The target is the ribonucleotide reductase stimulatory protein from Brochothrix.

Target sequence: MLIVYMTLTGQTRRFVEKLPFECYELSTAFPTKQMTADFVVVAPTYDFEMTGIIDDFIDYQDNRRYFKGVAGSGNRNFAELYVFTARDLAKKYDVPIIAEFEFNGTEKDVDKFIKGVESIGNTSFTQ

Starting nanobody, numbered sequentially along the chain: EVQLVESGGGLVQAGGSLRLFCAASGFTVRTAPVSWLRQAPGKRREWVALIIPNGNTFYADSVKDRFTISRDNAKNTVSLQMNSLKPEDTAIYFCARLAFDGRPGDEDGYIYWGQGTQVTVSS

Structure prediction before any mutation:
């Protein structure tokens, strides 16, 4: 499973660096790459104007078919705005939310994410 | 282009008051979390106050009940009213936009910074 992420402040980078998966950082310079394997997104929470490169990547060629889930970084003090970027992506692309965590995540958040990814990877694709 | 410009700094006697202003452009303060932070000589930058989109405010213990953060949506500004000033409040004061996944006390959680305004509190 490939982990696709974006970061402006380093929060999501620090989270994915704790993971035992290959990671791919999105940037405005090279936002598009055709995927040939399943991936999940780890999204920061920013205004859509800043995070729209995530949508551009998912919509590039056949990438949507490989997009299997999303996790989000947030701050619970923002109440209903908590992890809204990840929640919006999950709704838009009809994928599960694997994890919601604060800031760069705890060890428990990492463990939950790994188990969630392994659950997706253990599901045989038959269709 | 996003910009934050602080103003209102100066020299003030201990026990006095001062009001700082942060003029924002390129985003709307009504919908963004904005903090004041400060850096005293020889010290790390520390968080002072935060206002979030729903209007809730948060303060560092060292300034609680003395400082008030507020915003003016019509002028697109955030301000910091500082009362009962102490020499320990002497610092460069910055306004900064916090990411929606940022921790106020973590400098790395801020997307945009102003250049700062000097506040000096004499004894």
């Amino acid at each position: 499973m490939l982990i696709v992420y974006m970061t402006l402040t380093g929060q999501t980078r620090r989270f994915v660096e704790k993971l035992p998966f290959e990671c791919y950082e999105l940037s405005t310079a090279f936002p598009t790459k055709q995927m040939t394997a399943d991936f999940v997104v780890v999204a920061p929470t920013y205004d859509f104007e800043m995070t729209g490169i995530i949508d551009d990547f998912i919509d590039y060629q056949d990438n949507r078919r490989y997009f299997k889930g999303v996790a989000g970084s947030g701050n619970r003090n923002f109440a209903e705005l908590y992890v809204f970027t990840a929640r919006d992506l999950a709704k838009k692309y009809d994928v599960p939310i694997i994890a919601e965590f604060e800031f760069n995540g705890t060890e428990k958040d990492v463990d939950k994410f790994i188990k969630g990814v392994e659950s997706i990877g253990n599901t045989s694709f038959t269709q | 282009e996003v910009q934050l410009v602080e103003s209102g700094g100066g020299l003030v006697q201990a026990g006095g008051s001062l009001r700082l202003f942060c003029a924002a452009s390129g985003f709307t303060v009504r919908t963004a979390p904005v903090s004041w932070l400060r850096q005293a000589p020889g010290k790390r930058r520390e968080w002072v106050a935060l206002i979030i989109p729903n209007g809730n405010t948060f303060y560092a213990d060292s300034v609680k009940d003395r400082f008030t953060i507020s915003r003016d949506n019509a002028k697109n500004t955030v301000s910091l009213q500082m009362n009962s000033l102490k020499p320990e409040d002497t610092a460069i004061y910055f306004c900064a936009r916090l990411a929606f996944d940022g921790r106020p006390g973590d400098e790395d959680g801020y997307i945009y910074w102003g250049q700062g305004t000097q506040v000096t509190v004499s004894s």

All structures here are predicted, and all outcomes are computed from them rather than measured.

## Trial 1: Positions 100, 104 and 108

What happens with F100I/P104G/D108E, all in the binder's CDR3 loop? The variant ranks worse than the starting design, which is kept.

In the starting binder, Phe100 rests against the target's Thr45, Phe78 and Phe84 and makes backbone hydrogen bonds with Thr45 and Asn75. Asp108 forms a salt bridge with target Arg14, while Pro104 only grazes target Asn75. The variant cannot be placed reliably. Losing a ring among aromatic neighbours may hurt, but the three effects cannot be separated.

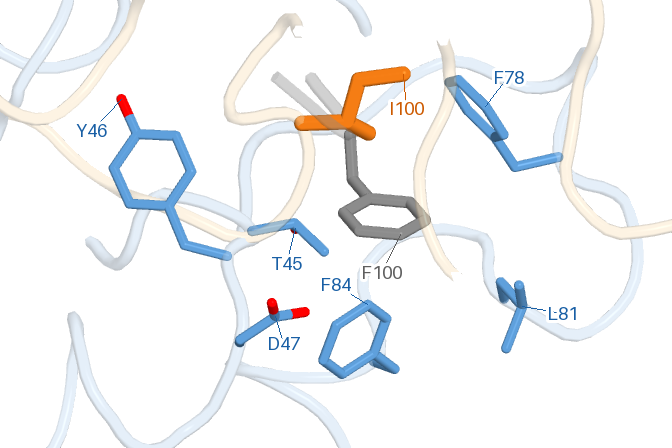
F100I laid onto the earlier pose, with the old side chain gray, the new one orange and target residues, including Thr45, Phe78 and Phe84, blue. Only one of the repeated predictions is pictured each time, with dashes for its possible hydrogen bonds; the text follows the consensus of the predictions, so the two can differ.

## Trial 2: Position 99

How does A99M, also in CDR3, fare? It ranks better and becomes the best design so far.

The binder's alanine touches only target Tyr46, whereas methionine also reaches target Thr9 and Met50. A longer, flexible hydrophobic side chain probably fills space that alanine leaves empty. Its neighbours adjust too: Phe100 gains target Leu81 but loses its backbone bond to Thr45, and Asp101 trades a hydrogen bond with target Ser73 for one with Thr9.

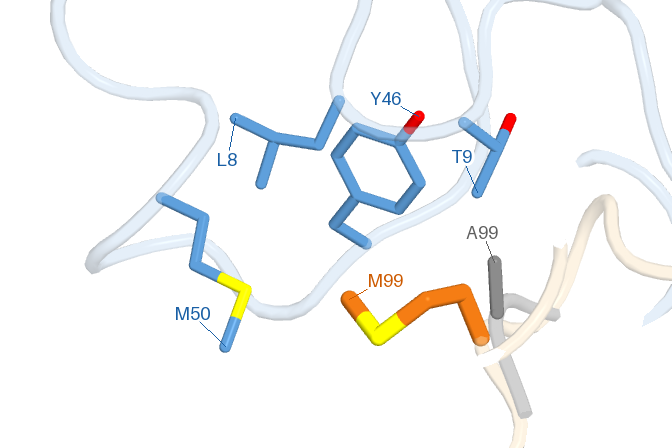
A99M beside target Leu8, Thr9, Tyr46 and Met50.

## Trial 3: Position 101

With Met99 carried forward, what does D101P do? The design ranks far worse, and the replacement is dropped.

The binder's Asp101 hydrogen-bonds to target Thr9 and Tyr46 and lies against Gln11 and Ser73. With proline, no dependable binding arrangement emerges. Proline has neither a polar side chain nor a backbone NH, and it restricts the loop's shape, any of which could matter here.

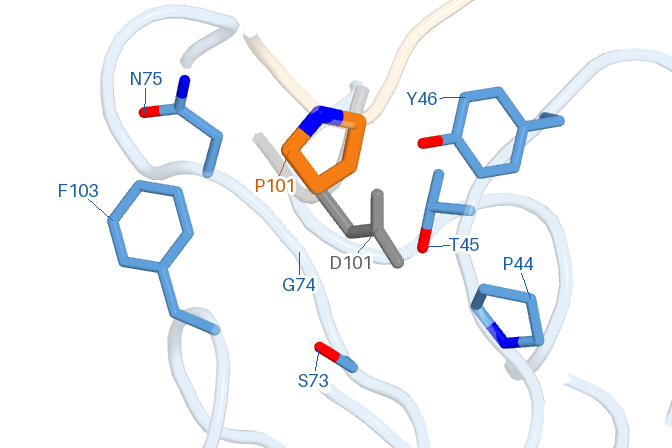
D101P near target Thr45, Tyr46, Ser73 and Gly74.

## Trial 4: Position 101 again

And D101N at the same spot? It ranks about the same as the best design so far, so aspartate stays.

The binder's Asn101 gives up aspartate's hydrogen bonds to target Thr9 and Tyr46 but forms others with Gln11, Thr45 and Ser73, while nestling against target Pro44 and Gly74. This suggests that the negative charge is dispensable if a similarly sized polar group takes its place.

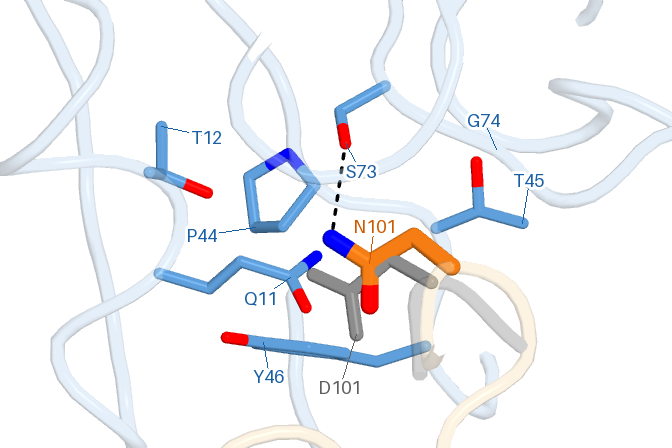
D101N among target Gln11, Pro44, Thr45, Ser73 and Gly74.

## Trial 5: Position 53

Over in CDR2, what comes of P53A? This variant ranks worse, and proline is retained.

The binder's Pro53 leans on target Leu81, while alanine makes no lasting contact with the target. The ring probably supplies a small hydrophobic contact and may also help hold CDR2 in shape.

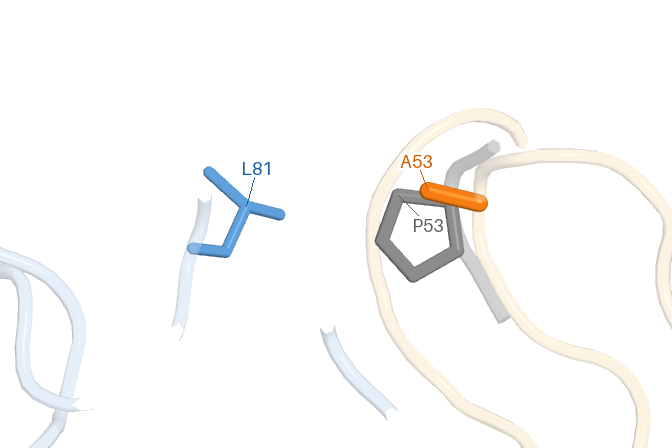
P53A beside target Leu81.

## Trial 6: Positions 33, 99 and 101

Where does P33S/M99A/D101P, spanning CDR1 and CDR3, land? It ranks far worse and is discarded.

The binder gives up Pro33, which touches target Phe78, along with Met99's reach and Asp101's polar group. No trustworthy pose results. Since D101P alone already causes a large drop, this trial says little about serine at position 33.

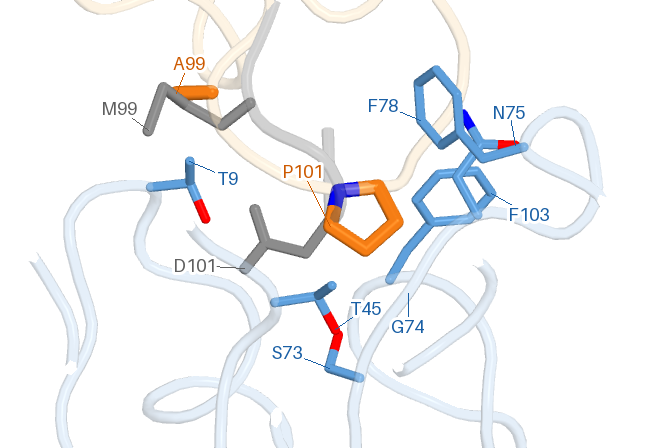
D101P and M99A laid onto the earlier pose, near target Thr9, Thr45, Ser73 and Phe78.

## Trial 7: Positions 30, 58 and 112

What about R30S/F58I/Y112W, one replacement in each CDR? The ranking is essentially unchanged, and none is adopted.

Binder position 30 has no steady contact as either arginine or serine. Ile58 meets target Asn77 just as phenylalanine does, and Trp112 takes over tyrosine's contact with target Met50. Keeping the same partners fits the level result, although opposing effects could cancel.

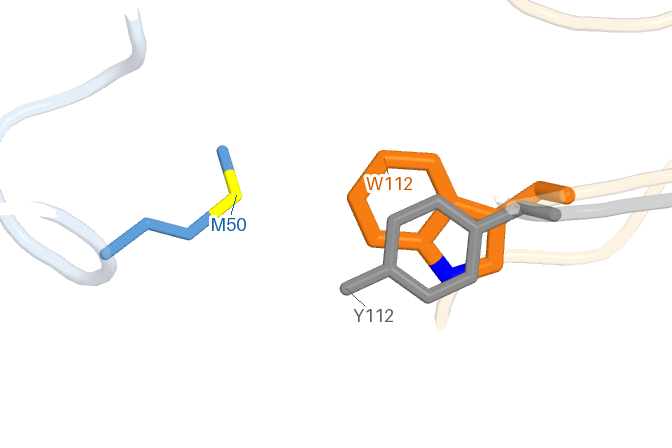
Y112W beside target Met50.

## Trial 8: Position 109

How does the design respond to G109S in CDR3? It ranks about level, so glycine remains.

The binder's Gly109 only brushes target Thr9, and serine merely skims Thr9 and Gln11. There seems to be room for a side chain here, but serine adds no substantial contact.

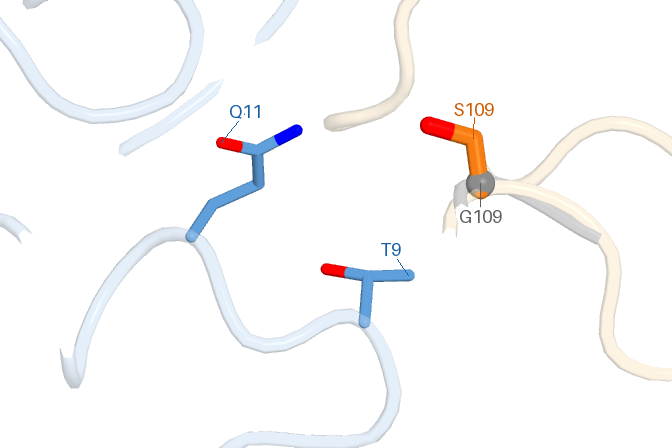
G109S near target Thr9 and Gln11.

## Trial 9: Positions 99, 101 and 109

What follows from M99A/D101P/G109A, all within CDR3? The result ranks far worse, leaving the best design so far in place.

The binder loses the methionine that touches target Thr9, Tyr46 and Met50, and the aspartate that hydrogen-bonds beside it. Its placement becomes uncertain, as in the earlier variants with Pro101. That proline could account for the drop, so Ala109 cannot be judged.

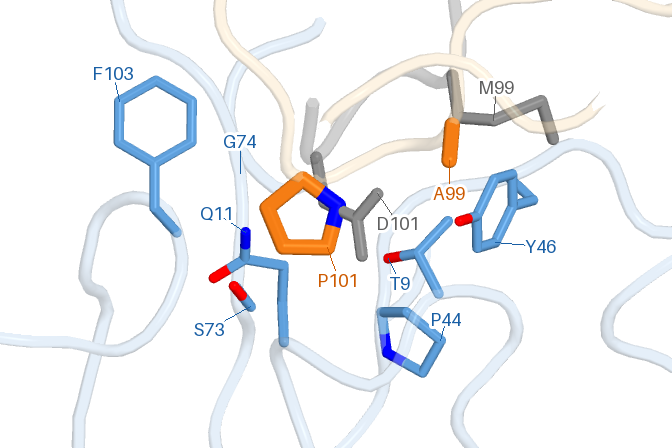
D101P and M99A near target Thr9, Gln11, Tyr46 and Ser73.

## Trial 10: Position 112

What does Y112M do at the end of CDR3? It ranks worse and is not kept.

The binder's Tyr112 lies against target Met50, but methionine finds no stable partner. Binder Ile111 picks up Met50, while Asp101 loses its hydrogen bond to target Tyr46. Because tyrosine and tryptophan both maintain the Met50 contact, a broad aromatic face probably suits this position better than a flexible chain.

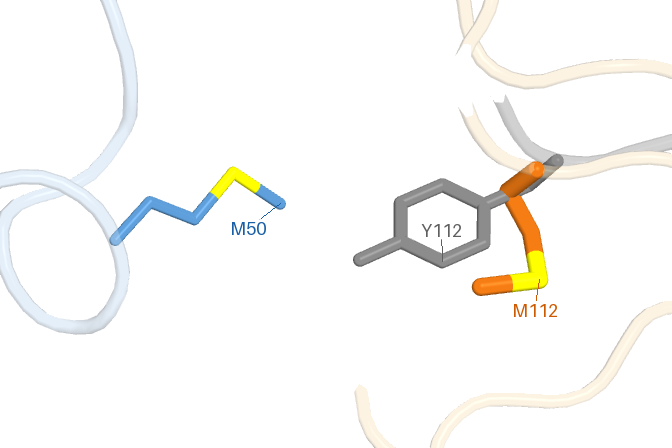
Y112M beside target Met50.

## Trial 11: Position 58

Back in CDR2, how does F58T compare? It ranks much the same, and phenylalanine stays.

The binder's Phe58 touches target Asn77, and threonine lets that contact go at no evident cost. This contact between a ring and a polar side chain apparently contributes little.

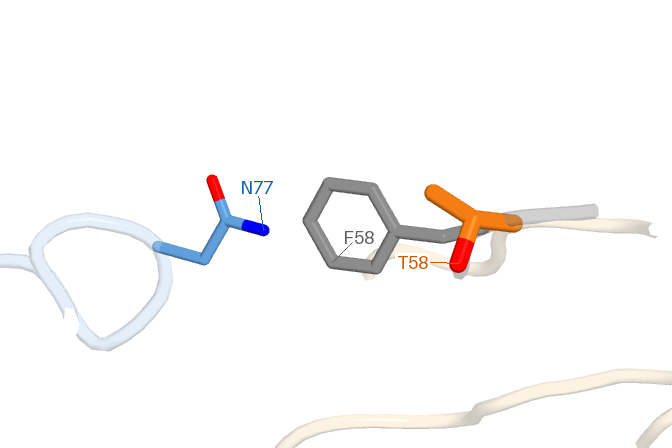
F58T beside target Asn77.

## Trial 12: Positions 30, 109 and 112

What is the effect of R30S/G109Y/Y112W, in CDR1 and CDR3? The variant ranks far better, and all three replacements enter the best design so far.

Where glycine hardly reaches the target, the binder's Tyr109 settles against target Gln11 and Phe103 and hydrogen-bonds to the backbone of Asn104. Binder Ser30 makes no steady contact, and Trp112 keeps target Met50.

The rest of CDR3 shifts as well. Phe100's backbone bond moves from target Asn75 to Thr45, Asp101 regains its bond to target Ser73, and Met99 releases target Met50.

Tyr109, offering both a ring and a hydroxyl, is a plausible source of the gain, since the other two replacements appear in the level trial 7. It is never tested alone, however, so the credit belongs to the combination.

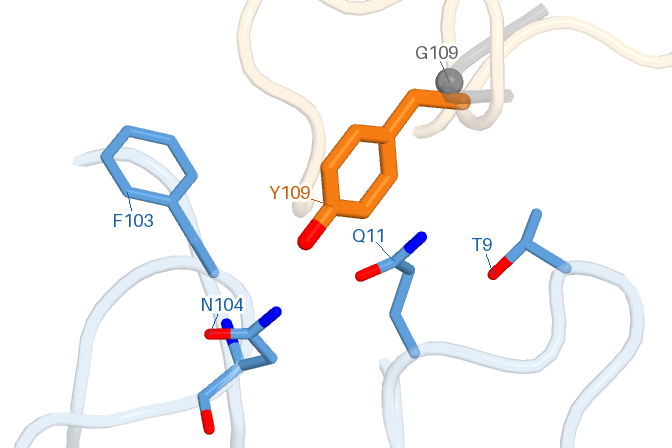
G109Y among target Thr9, Gln11, Phe103 and Asn104.

## Trial 13: Position 103

On this new background, what does R103N in CDR3 bring? The ranking hardly moves, so arginine is retained.

The binder's Arg103 and its asparagine replacement both touch the target's Phe103. Neither arginine's length nor its positive charge seems necessary for that contact.

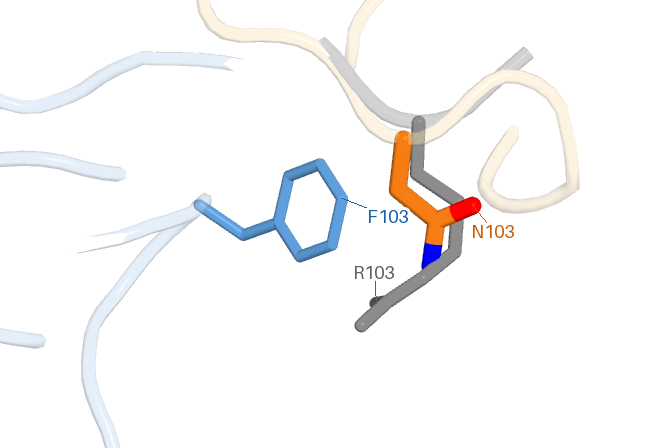
R103N beside target Phe103.

## Trial 14: Positions 101, 102 and 109

How does CDR3 take D101T/G102A/Y109K? This design ranks far worse and is set aside.

In the best design so far, Asp101 fits against target Pro44, Thr45, Ser73 and Gly74, Gly102 makes a backbone hydrogen bond with target Asn75, and Tyr109 covers target Gln11 and Phe103. The variant has no convincing pose. Branched threonine or alanine's added methyl might crowd the loop, and lysine lacks tyrosine's ring, but no single cause can be assigned.

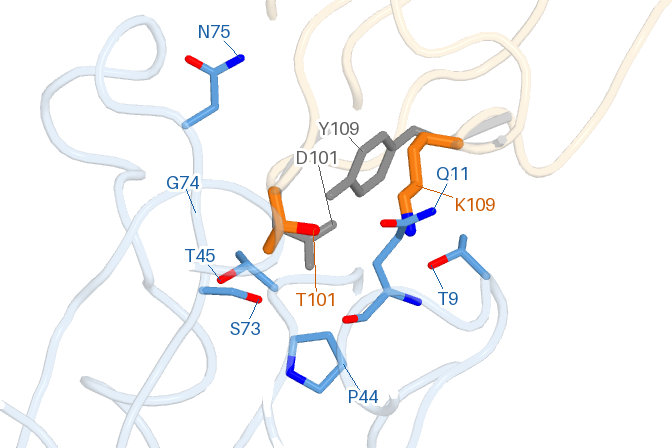
D101T and Y109K laid onto the earlier pose, near target Gln11, Thr45, Ser73 and Asn75.

## Trial 15: Positions 100, 101 and 112

Where does F100H/D101L/W112A, again in CDR3, leave the design? It ranks worse and is not carried forward.

The binder is predicted to dock differently. His100 leaves phenylalanine's aromatic surroundings for target Phe48, Gly52 and Asp56, hydrogen-bonding to the latter two. Leu101 touches target Thr28 instead of the Ser73 region, and Ala112 loses target Met50. The new contacts apparently do not make up for the old, though the replacements cannot be weighed individually.

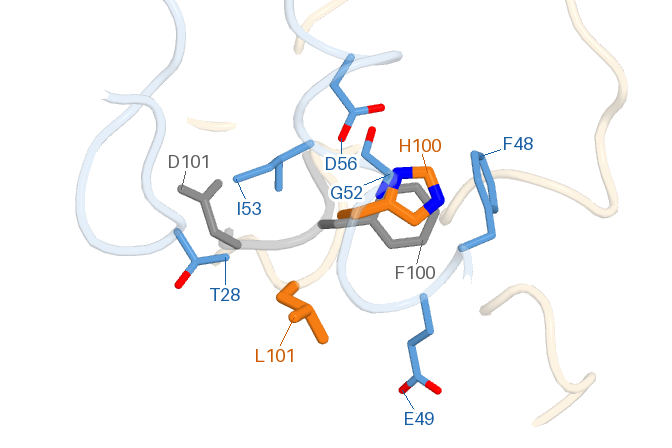
F100H and D101L, with the old binder laid onto the new pose, near target Thr28, Phe48, Gly52 and Asp56.

## Trial 16: Position 101 revisited

What happens with D101G alone? It ranks far worse, so aspartate stays.

The binder's Asp101 pairs its backbone with target Thr45 and hydrogen-bonds to Ser73. Glycine could in principle keep the backbone bond, yet the variant cannot be positioned with confidence. Since asparagine is tolerated and proline is not, the site probably needs a compact polar side chain, though glycine's flexibility may also unsettle the loop.

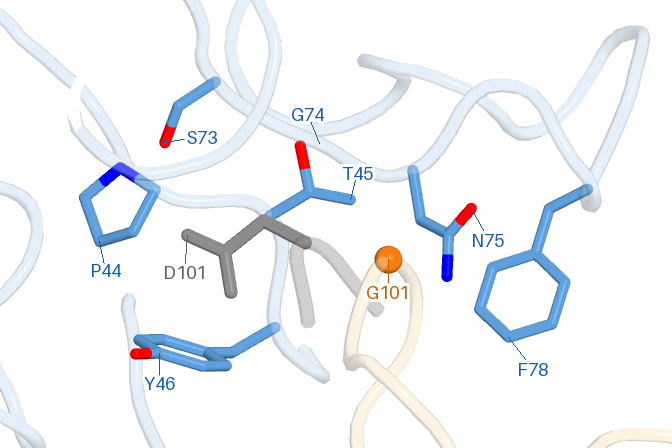
D101G near target Pro44, Thr45, Ser73 and Gly74.

## The design and its lessons

The overall best design comes from trial 12 and carries R30S/A99M/G109Y/Y112W. It ranks far better than the start, and its predicted interface is moderately confident.

Final sequence: EVQLVESGGGLVQAGGSLRLFCAASGFTVSTAPVSWLRQAPGKRREWVALIIPNGNTFYADSVKDRFTISRDNAKNTVSLQMNSLKPEDTAIYFCARLMFDGRPGDEDYYIWWGQGTQVTVSS

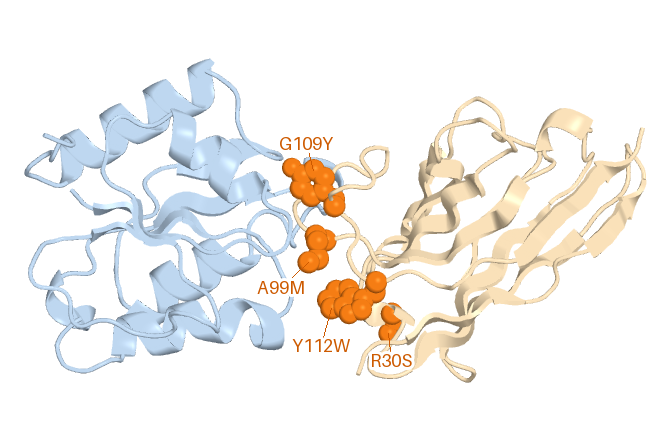
The whole final complex, with the target pale blue, the binder pale orange and side chains that differ from the start as orange spheres.

So what does this target want from a binder? The predictions favor an interface led by CDR3, with methionine at 99 against target Leu8, Thr9 and Tyr46, and aspartate or asparagine at 101 near target Thr45 and Ser73. They also favor designs with Phe100 among target Tyr46, Phe78 and Phe84, Gly102 beside target Asn75, and Tyr109 reaching target Gln11, Phe103 and Asn104, although the evidence for these three comes from combined replacements.

Around that core, the predictions favor an aromatic residue at 112 on target Met50 and proline at 53 on target Leu81. Binder Pro33 and Ile52 touch target Phe78, and Arg97 forms a salt bridge with target Asp47, but none is tested alone. Binder positions 30, 58 and 103 appear tolerant. The replacements to avoid are alanine at 53, methionine at 112 and, above all, proline or glycine at 101.